User: The target is a glycerophosphodiester phosphodiesterase family protein from Paenibacillus.

Target sequence: MTKQPLLVIAHRGAKGEAPENTMAAFRLGLEQGCDAIELDIHLSKDGEIVVIHDDTMHRTTDISGKVNELTLAELKQADAGRWFHEKYAGERVPLLEEVFDLVPANIMINVEVKYSYGRKLESALVELMRRKNRIHNVVVSSFDHKVFAVSEAS

Starting minibinder: QIYTIEEAIEIAKNFGFKLDSKMKITPSIVDFEDKKGNKIRFLIIIYKKEDDSEPRALLIPIEVQ

The predicted pose of the binder on its target:
Amino acid sequence: MTKQPLLVIAHRGAKGEAPENTMAAFRLGLEQGCDAIELDIHLSKDGEIVVIHDDTMHRTTDISGKVNELTLAELKQADAGRWFHEKYAGERVPLLEEVFDLVPANIMINVEVKYSYGRKLESALVELMRRKNRIHNVVVSSFDHKVFAVSEAS
Amino acid sequence: QIYTIEEAIEIAKNFGFKLDSKMKITPSIVDFEDKKGNKIRFLIIIYKKEDDSEPRALLIPIEVQ
């Protein structure tokens, strides 16, 4: 068989086989040979970059509330795996830093942003990318385009 | 330091994003700072698909300072 190179992207990790946006899902995606990881981020109340799709906790964890209204300590108490399957009980909402530490430098990471929190998220992201030396294979996809598109002197 | 639309499309393609001529595409360059004043220079590509109600942004690091 003549094969073309394929880009295998682990969307929220291997979310078909592990709970989305957890370390378990990212490890499984890497083990299965993904070429890239896509993930979603938000800010905690205390400014930590956490990996979760929704701006609320209830769909993918055992607690409720808005992500931006909970501290990291509160977020880390949530079980992020049992909703998917009991064998993942004890999975936690990851920090983006933990994912940067897990993923080899040659694997691309697409970081999706729903809300920029007045550019606070991007400022925190720049700090992390510089500190972890994770610049060249990270790209940011943002739905909060207005924060970046304002070109007028305002 | 100015990127053309064609250059922006090619750079986005290298990161797995397929932008095309039917989209409204606006490239620009922005420096983002951390709290210590360290900077990453981004190519920011604002793009809007015809069917989307709002544009989206890609931020692609191009230089550290």

All structures and binding effects here are computed estimates, untested by experiment.

True or false: the binder variant p.Asp34Lys/p.Ile46Thr binds less tightly than the baseline, our best design so far.

Reply: True, it is predicted to bind less tightly. Binder position 34 moves from target Glu127 to Ser123, while position 46 remains marginal. The binder shifts, pulling its Phe15 and Phe17 off target Val139, which may explain the loss.

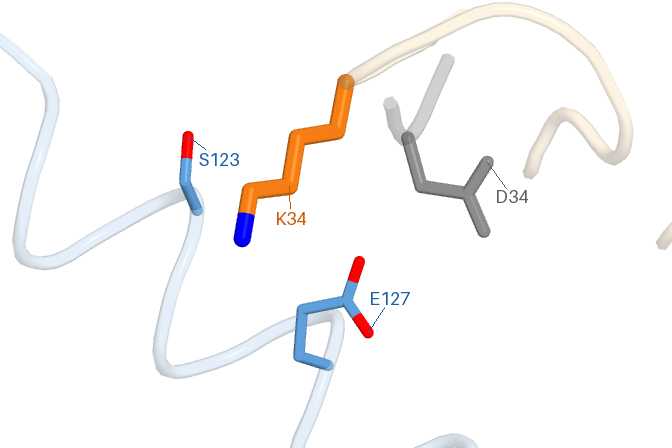
p.Asp34Lys near target Ser123 and Glu127, with the old binder overlaid on the new pose: old side chain gray, new orange, target residues blue. The close-ups each come from a single predicted structure, whose polar contacts are dashed; the text goes by what most predictions agree on, which may be fewer bonds.

User: Evaluate p.Phe32Leu/p.Arg56Gln against the baseline.

Reply: It probably outperforms the baseline, and replaces it. In the binder's first strand, the smaller Leu32 keeps target Glu122 but releases Arg119 and Phe148. In the third, Gln56 keeps target Phe143 and adds Ser142. The binder's N-terminus also gains contacts, so the credit cannot be assigned.

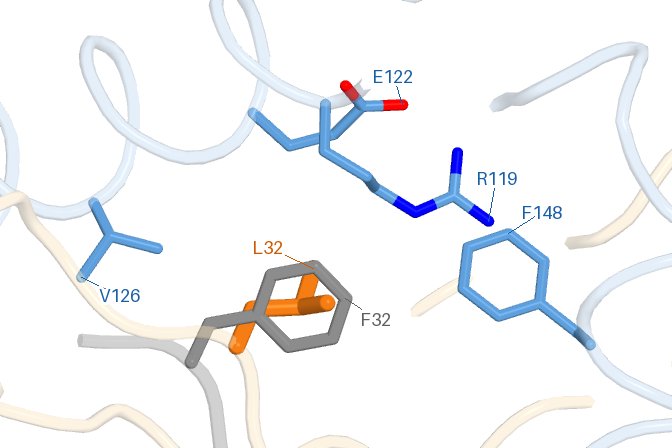
p.Phe32Leu with target Arg119, Glu122, Val126 and Phe148.

User: Does p.Phe42Tyr/p.Tyr47Phe weaken or strengthen the association?

Reply: It greatly weakens the predicted association. In the binder's second strand, Tyr42 settles against target Val140, while position 47 loses a faint touch on Ser141. The added hydroxyl at 42 may suit its nonpolar surroundings poorly, and binder Glu54 now sits near the like-charged target Asp144.

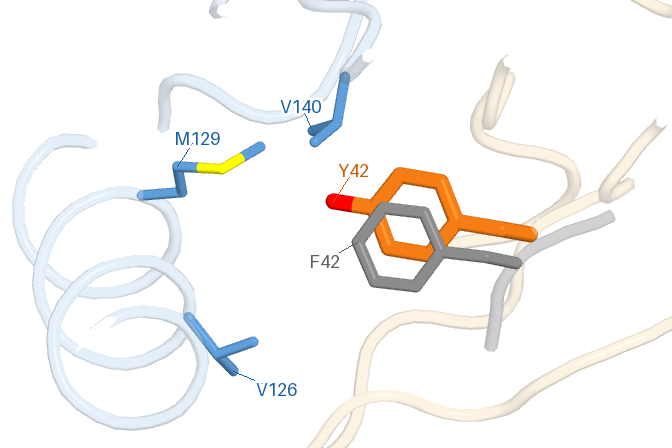
p.Phe42Tyr with target Val126, Met129 and Val140.

User: Does p.Pro61Ala/p.Val64Lys compromise recognition of the target?

Reply: Yes, predicted recognition suffers. Both original residues, in the binder's third strand, rest against target Ile135. Ala61 still does, but Lys64 finds no lasting contact, suggesting that this hydrophobic spot prefers a compact, nonpolar partner.

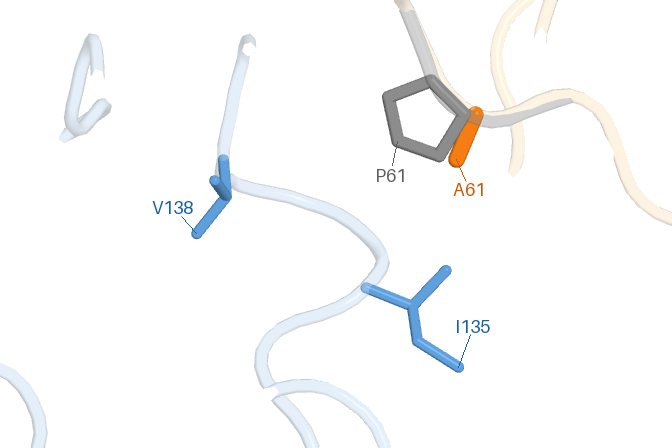
p.Pro61Ala with target Ile135 and Val138.

User: True or false: p.Lys18Glu/p.Asp34Pro binds less tightly than the baseline.

Reply: False; it is predicted to bind more tightly and becomes the baseline. Binder loop position 18 has no stable contact before or after. Pro34 keeps target Glu127 and adds Val126, which binder Leu32 and Phe42 also reach as the pose shifts. Better coverage of this target helix may help.

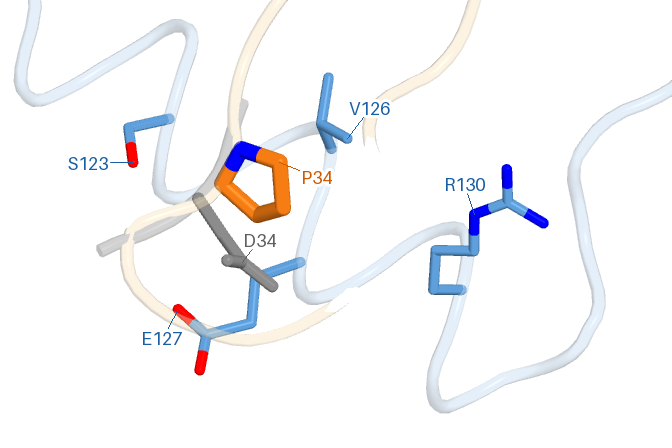
p.Asp34Pro with target Ser123, Val126, Glu127 and Arg130.

User: How does p.Phe15Arg/p.Lys35Asn compare?

Reply: It probably falls far short of the baseline. In the binder's helix, Arg15 meets target Met108 and Val139 as phenylalanine did, but brings a charge to a greasy surface, a plausible penalty. Binder loop position 35 trades a backbone hydrogen bond with target Ser123 for a hydrogen bond to Glu127.

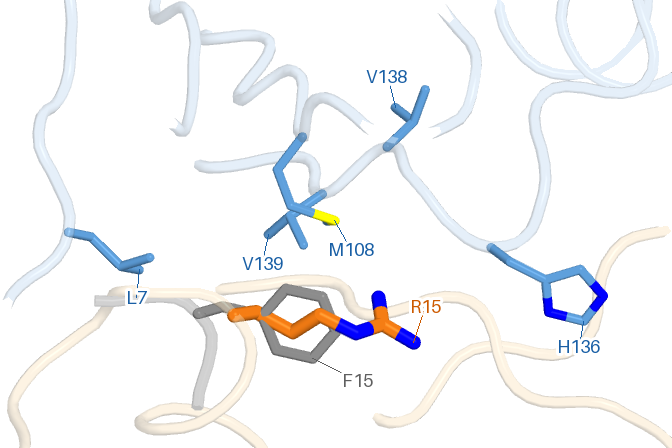
p.Phe15Arg with target Leu7, Met108, His136, Val138 and Val139.

User: Does p.Pro34Asp/p.Leu59Phe weaken or strengthen the association?

Reply: It strengthens the modeled association and becomes the baseline. The restored binder Asp34 keeps proline's contacts with target Val126 and Glu127. Binder Phe59 preserves the backbone pairing with target Val140 and the packing against Val140 and Phe148, and now reaches Val147. The larger ring may fill this hydrophobic patch better, though it is not tested alone.

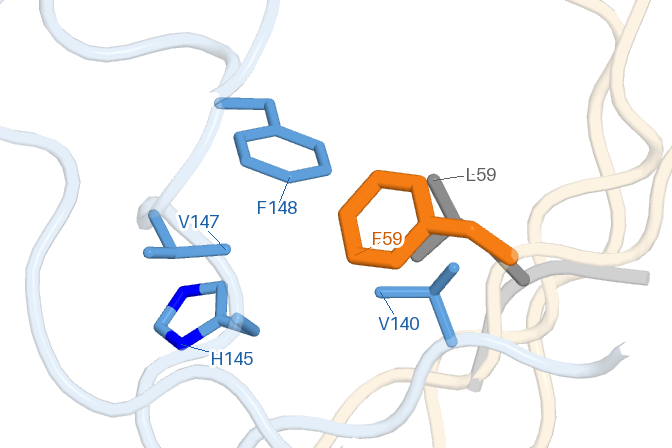
p.Leu59Phe with target Val140, His145, Val147 and Phe148.

User: Does p.Phe17His/p.Leu58Asn compromise recognition?

Reply: Yes, severely, according to the prediction. Binder position 17 lets go of target Asn110. Binder Asn58 stays against target Val139 and hydrogen-bonds to Ser141, where leucine simply packed. The pose shifts, and the new bond may not repay the lost hydrophobic surface.

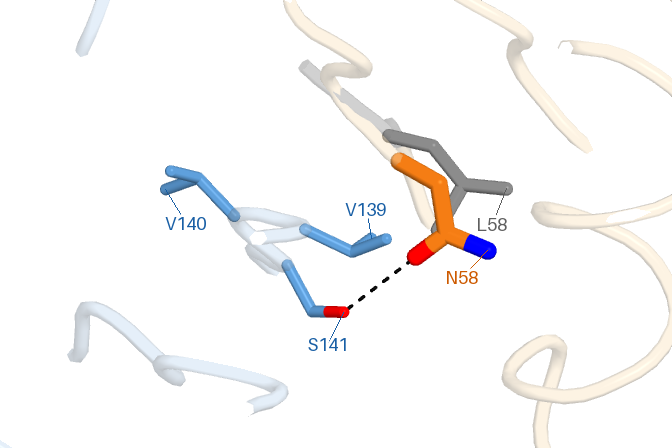
p.Leu58Asn with target Val139, Val140 and Ser141.

User: True or false: p.Glu33Arg/p.Gln56His binds less tightly than the baseline.

Reply: False; predicted binding is roughly equal, so the baseline stays. Binder position 33 only grazes the target helix around Ser123 with either charge, and binder His56 lies against target Phe143 as glutamine does. These similar contacts may explain the tie.

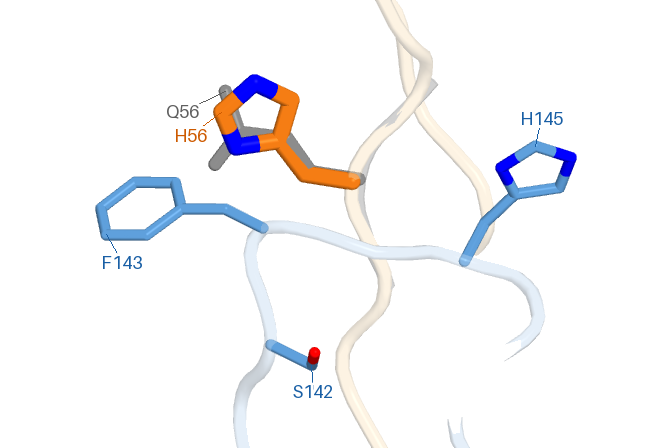
p.Gln56His with target Ser142, Phe143 and His145.

User: Evaluate p.Lys39His/p.Glu54Asp.

Reply: It probably underperforms the baseline by a wide margin. Binder His39 keeps the backbone hydrogen bond to target Arg130, while the shorter Asp54 loses only a glancing contact with target His145. Binder Phe15 and Phe17 also lose contacts, but the local changes hardly explain such a drop.

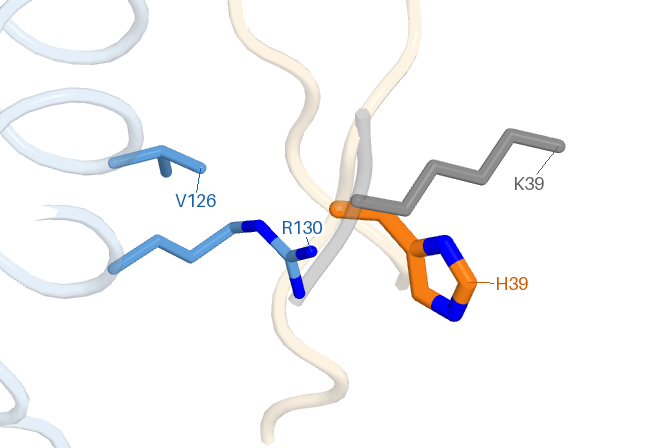
p.Lys39His with target Val126 and Arg130.

User: Does p.Glu33Gln/p.Leu58Phe weaken or strengthen the association?

Reply: It weakens it sharply in the model. Binder Gln33 gains a backbone hydrogen bond to target Glu122, and Phe58 retains target Val139 and Ser141. However, the pose shifts and binder Phe15 leaves target Asn137, Val138 and Val139. The bulkier ring at 58 may crowd this area.

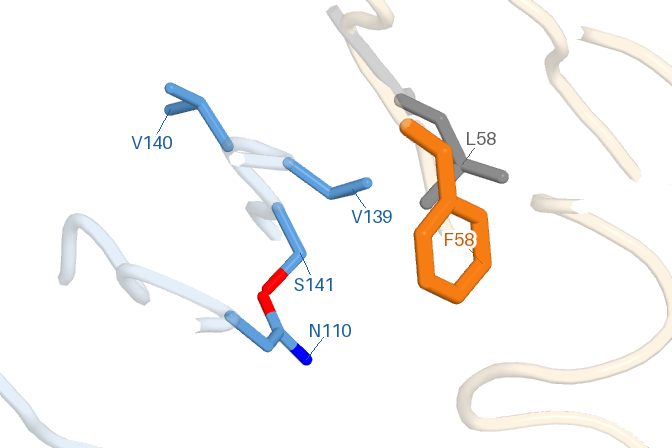
p.Leu58Phe with target Asn110, Val139, Val140 and Ser141.

User: Does p.Leu32Gln/p.Ile60Gly compromise recognition?

Reply: Yes, predicted recognition deteriorates badly, and the binder cannot be placed reliably. In the baseline, its Leu32 touches target Phe148 and its Ile60 touches Val139. Both hydrophobic side chains are gone, and glycine may also loosen the strand that pairs with the target.

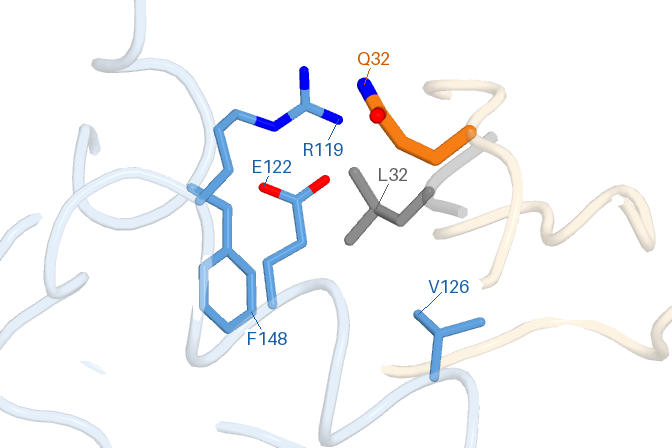
p.Leu32Gln overlaid on the earlier design's pose, with target Arg119, Glu122, Val126 and Phe148.

User: True or false: p.Glu33Leu/p.Phe59Trp binds less tightly than the baseline.

Reply: True, it is expected to bind far less tightly, with no trustworthy pose. Binder Glu33 is peripheral in the baseline, whereas Phe59 nestles against target Val140, Val147 and Phe148. Tryptophan may be too large there, although the substitution at 33 could contribute.

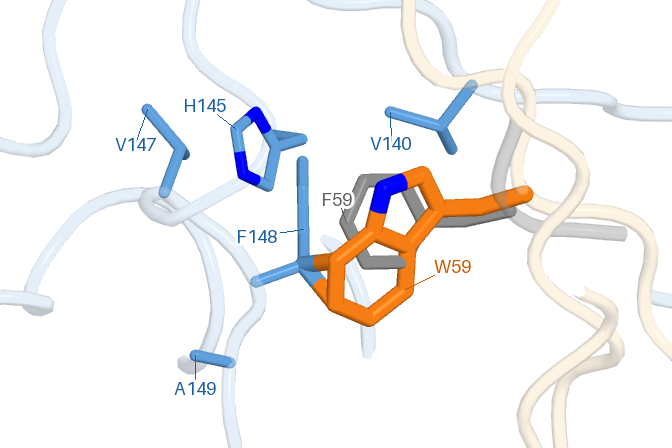
p.Phe59Trp with target Val140, His145, Val147, Phe148 and Ala149.

User: How does p.Phe17Asp/p.Gln56Leu measure up?

Reply: It probably does far worse than the baseline, and its placement is uncertain. The substitutions replace the binder side chains that meet target Asn110 and Phe143, respectively. Both variants that make position 17 polar fare badly, hinting that phenylalanine matters, but neither isolates it.

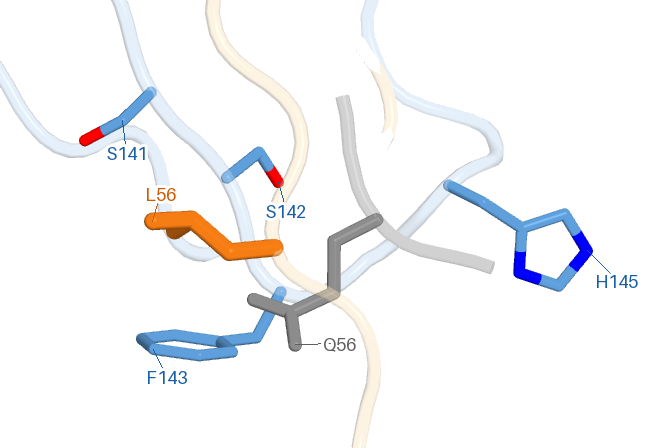
p.Gln56Leu with target Ser141, Ser142, Phe143 and His145.

User: Does p.Asp34Val/p.Pro55Leu weaken or strengthen the association?

Reply: It greatly weakens the computed association, leaving no dependable pose. In the baseline, binder Asp34 meets target Val126 and Glu127, while Pro55 rests on target His145 and hydrogen-bonds to it through the backbone. Proline's rigidity may shape the loop entering the binder's third strand.

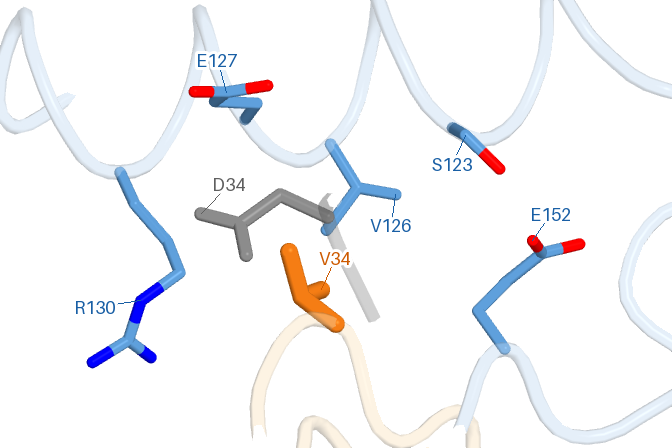
p.Asp34Val with target Ser123, Val126, Glu127, Arg130 and Glu152.

User: Does p.Asn14Leu/p.Phe59Lys compromise recognition?

Reply: Yes, predicted recognition is heavily compromised, and the binder docks differently. Its position 14 loses a faint contact with target Leu7. Binder Lys59 abandons target Val140, Val147 and Phe148, instead pairing backbones with Pro5 and touching Leu7. The hydrophobic patch probably cannot accommodate a charge.

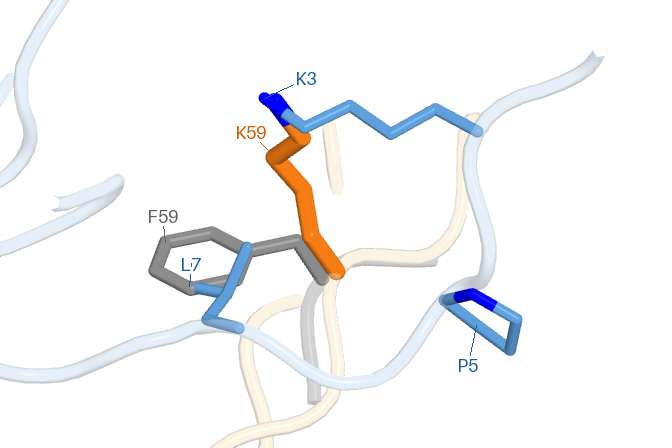
p.Phe59Lys with target Lys3, Pro5 and Leu7, the old binder overlaid on the new pose.

User: True or false: p.Gly16Asn/p.Ile40Leu binds less tightly than the baseline.

Reply: True, predicted binding is much weaker. Binder Asn16 contacts target Leu7 and Ile9, where glycine merely brushed Leu7. Binder Leu40 keeps target Val126, Met129 and Ile135 but loses Arg130. Isoleucine's branching may suit the strand better, or the loop may need glycine's flexibility.

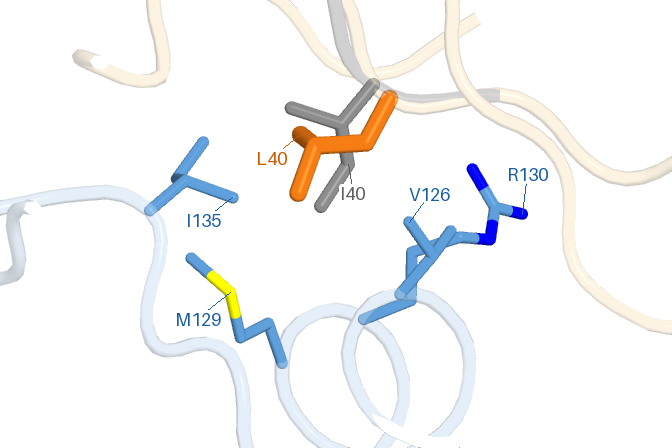
p.Ile40Leu with target Val126, Met129, Arg130 and Ile135.

User: Which design is best overall, and what does this target want?

Reply: The best carries p.Lys18Glu/p.Phe32Leu/p.Arg56Gln/p.Leu59Phe, with Asp34 restored. It is predicted to bind far better than the starting design, through a confidently modeled interface.

Final sequence: QIYTIEEAIEIAKNFGFELDSKMKITPSIVDLEDKKGNKIRFLIIIYKKEDDSEPQALFIPIEVQ

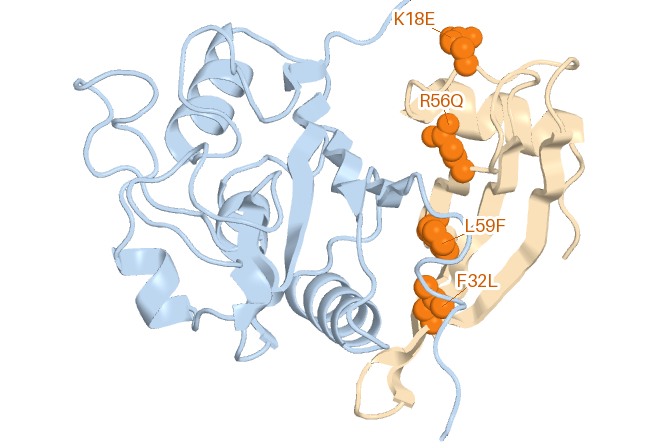
The final complex, with the target pale blue, the binder pale orange and side chains that differ from the start as orange spheres.

The predictions favor a binder strand that pairs with the target's own, through backbone hydrogen bonds from binder Ala57 to target Ser142 and from Phe59 to Val140. Phenylalanine at 59 suits the patch of target Val140, Val147 and Phe148, with binder Leu32 also against Phe148.

They also favor hydrophobic cover around that strand: binder Phe15, Leu58 and Ile60 over target Val139, and binder Ile40, Pro61 and Val64 around target Ile135, with Ile40 reaching the helix at Val126, Met129 and Arg130. At the edges, they favor binder Phe17 by target Asn110, Pro55 by His145, and glutamine or histidine at 56 by Phe143.

Every substitution is paired with another, so individual lessons remain inferences. Still, the predictions argue against charged side chains at binder positions 15, 59 and 64, polar ones at 17, 32 and 58, extra bulk at 58 or beyond phenylalanine at 59, and glycine at 60.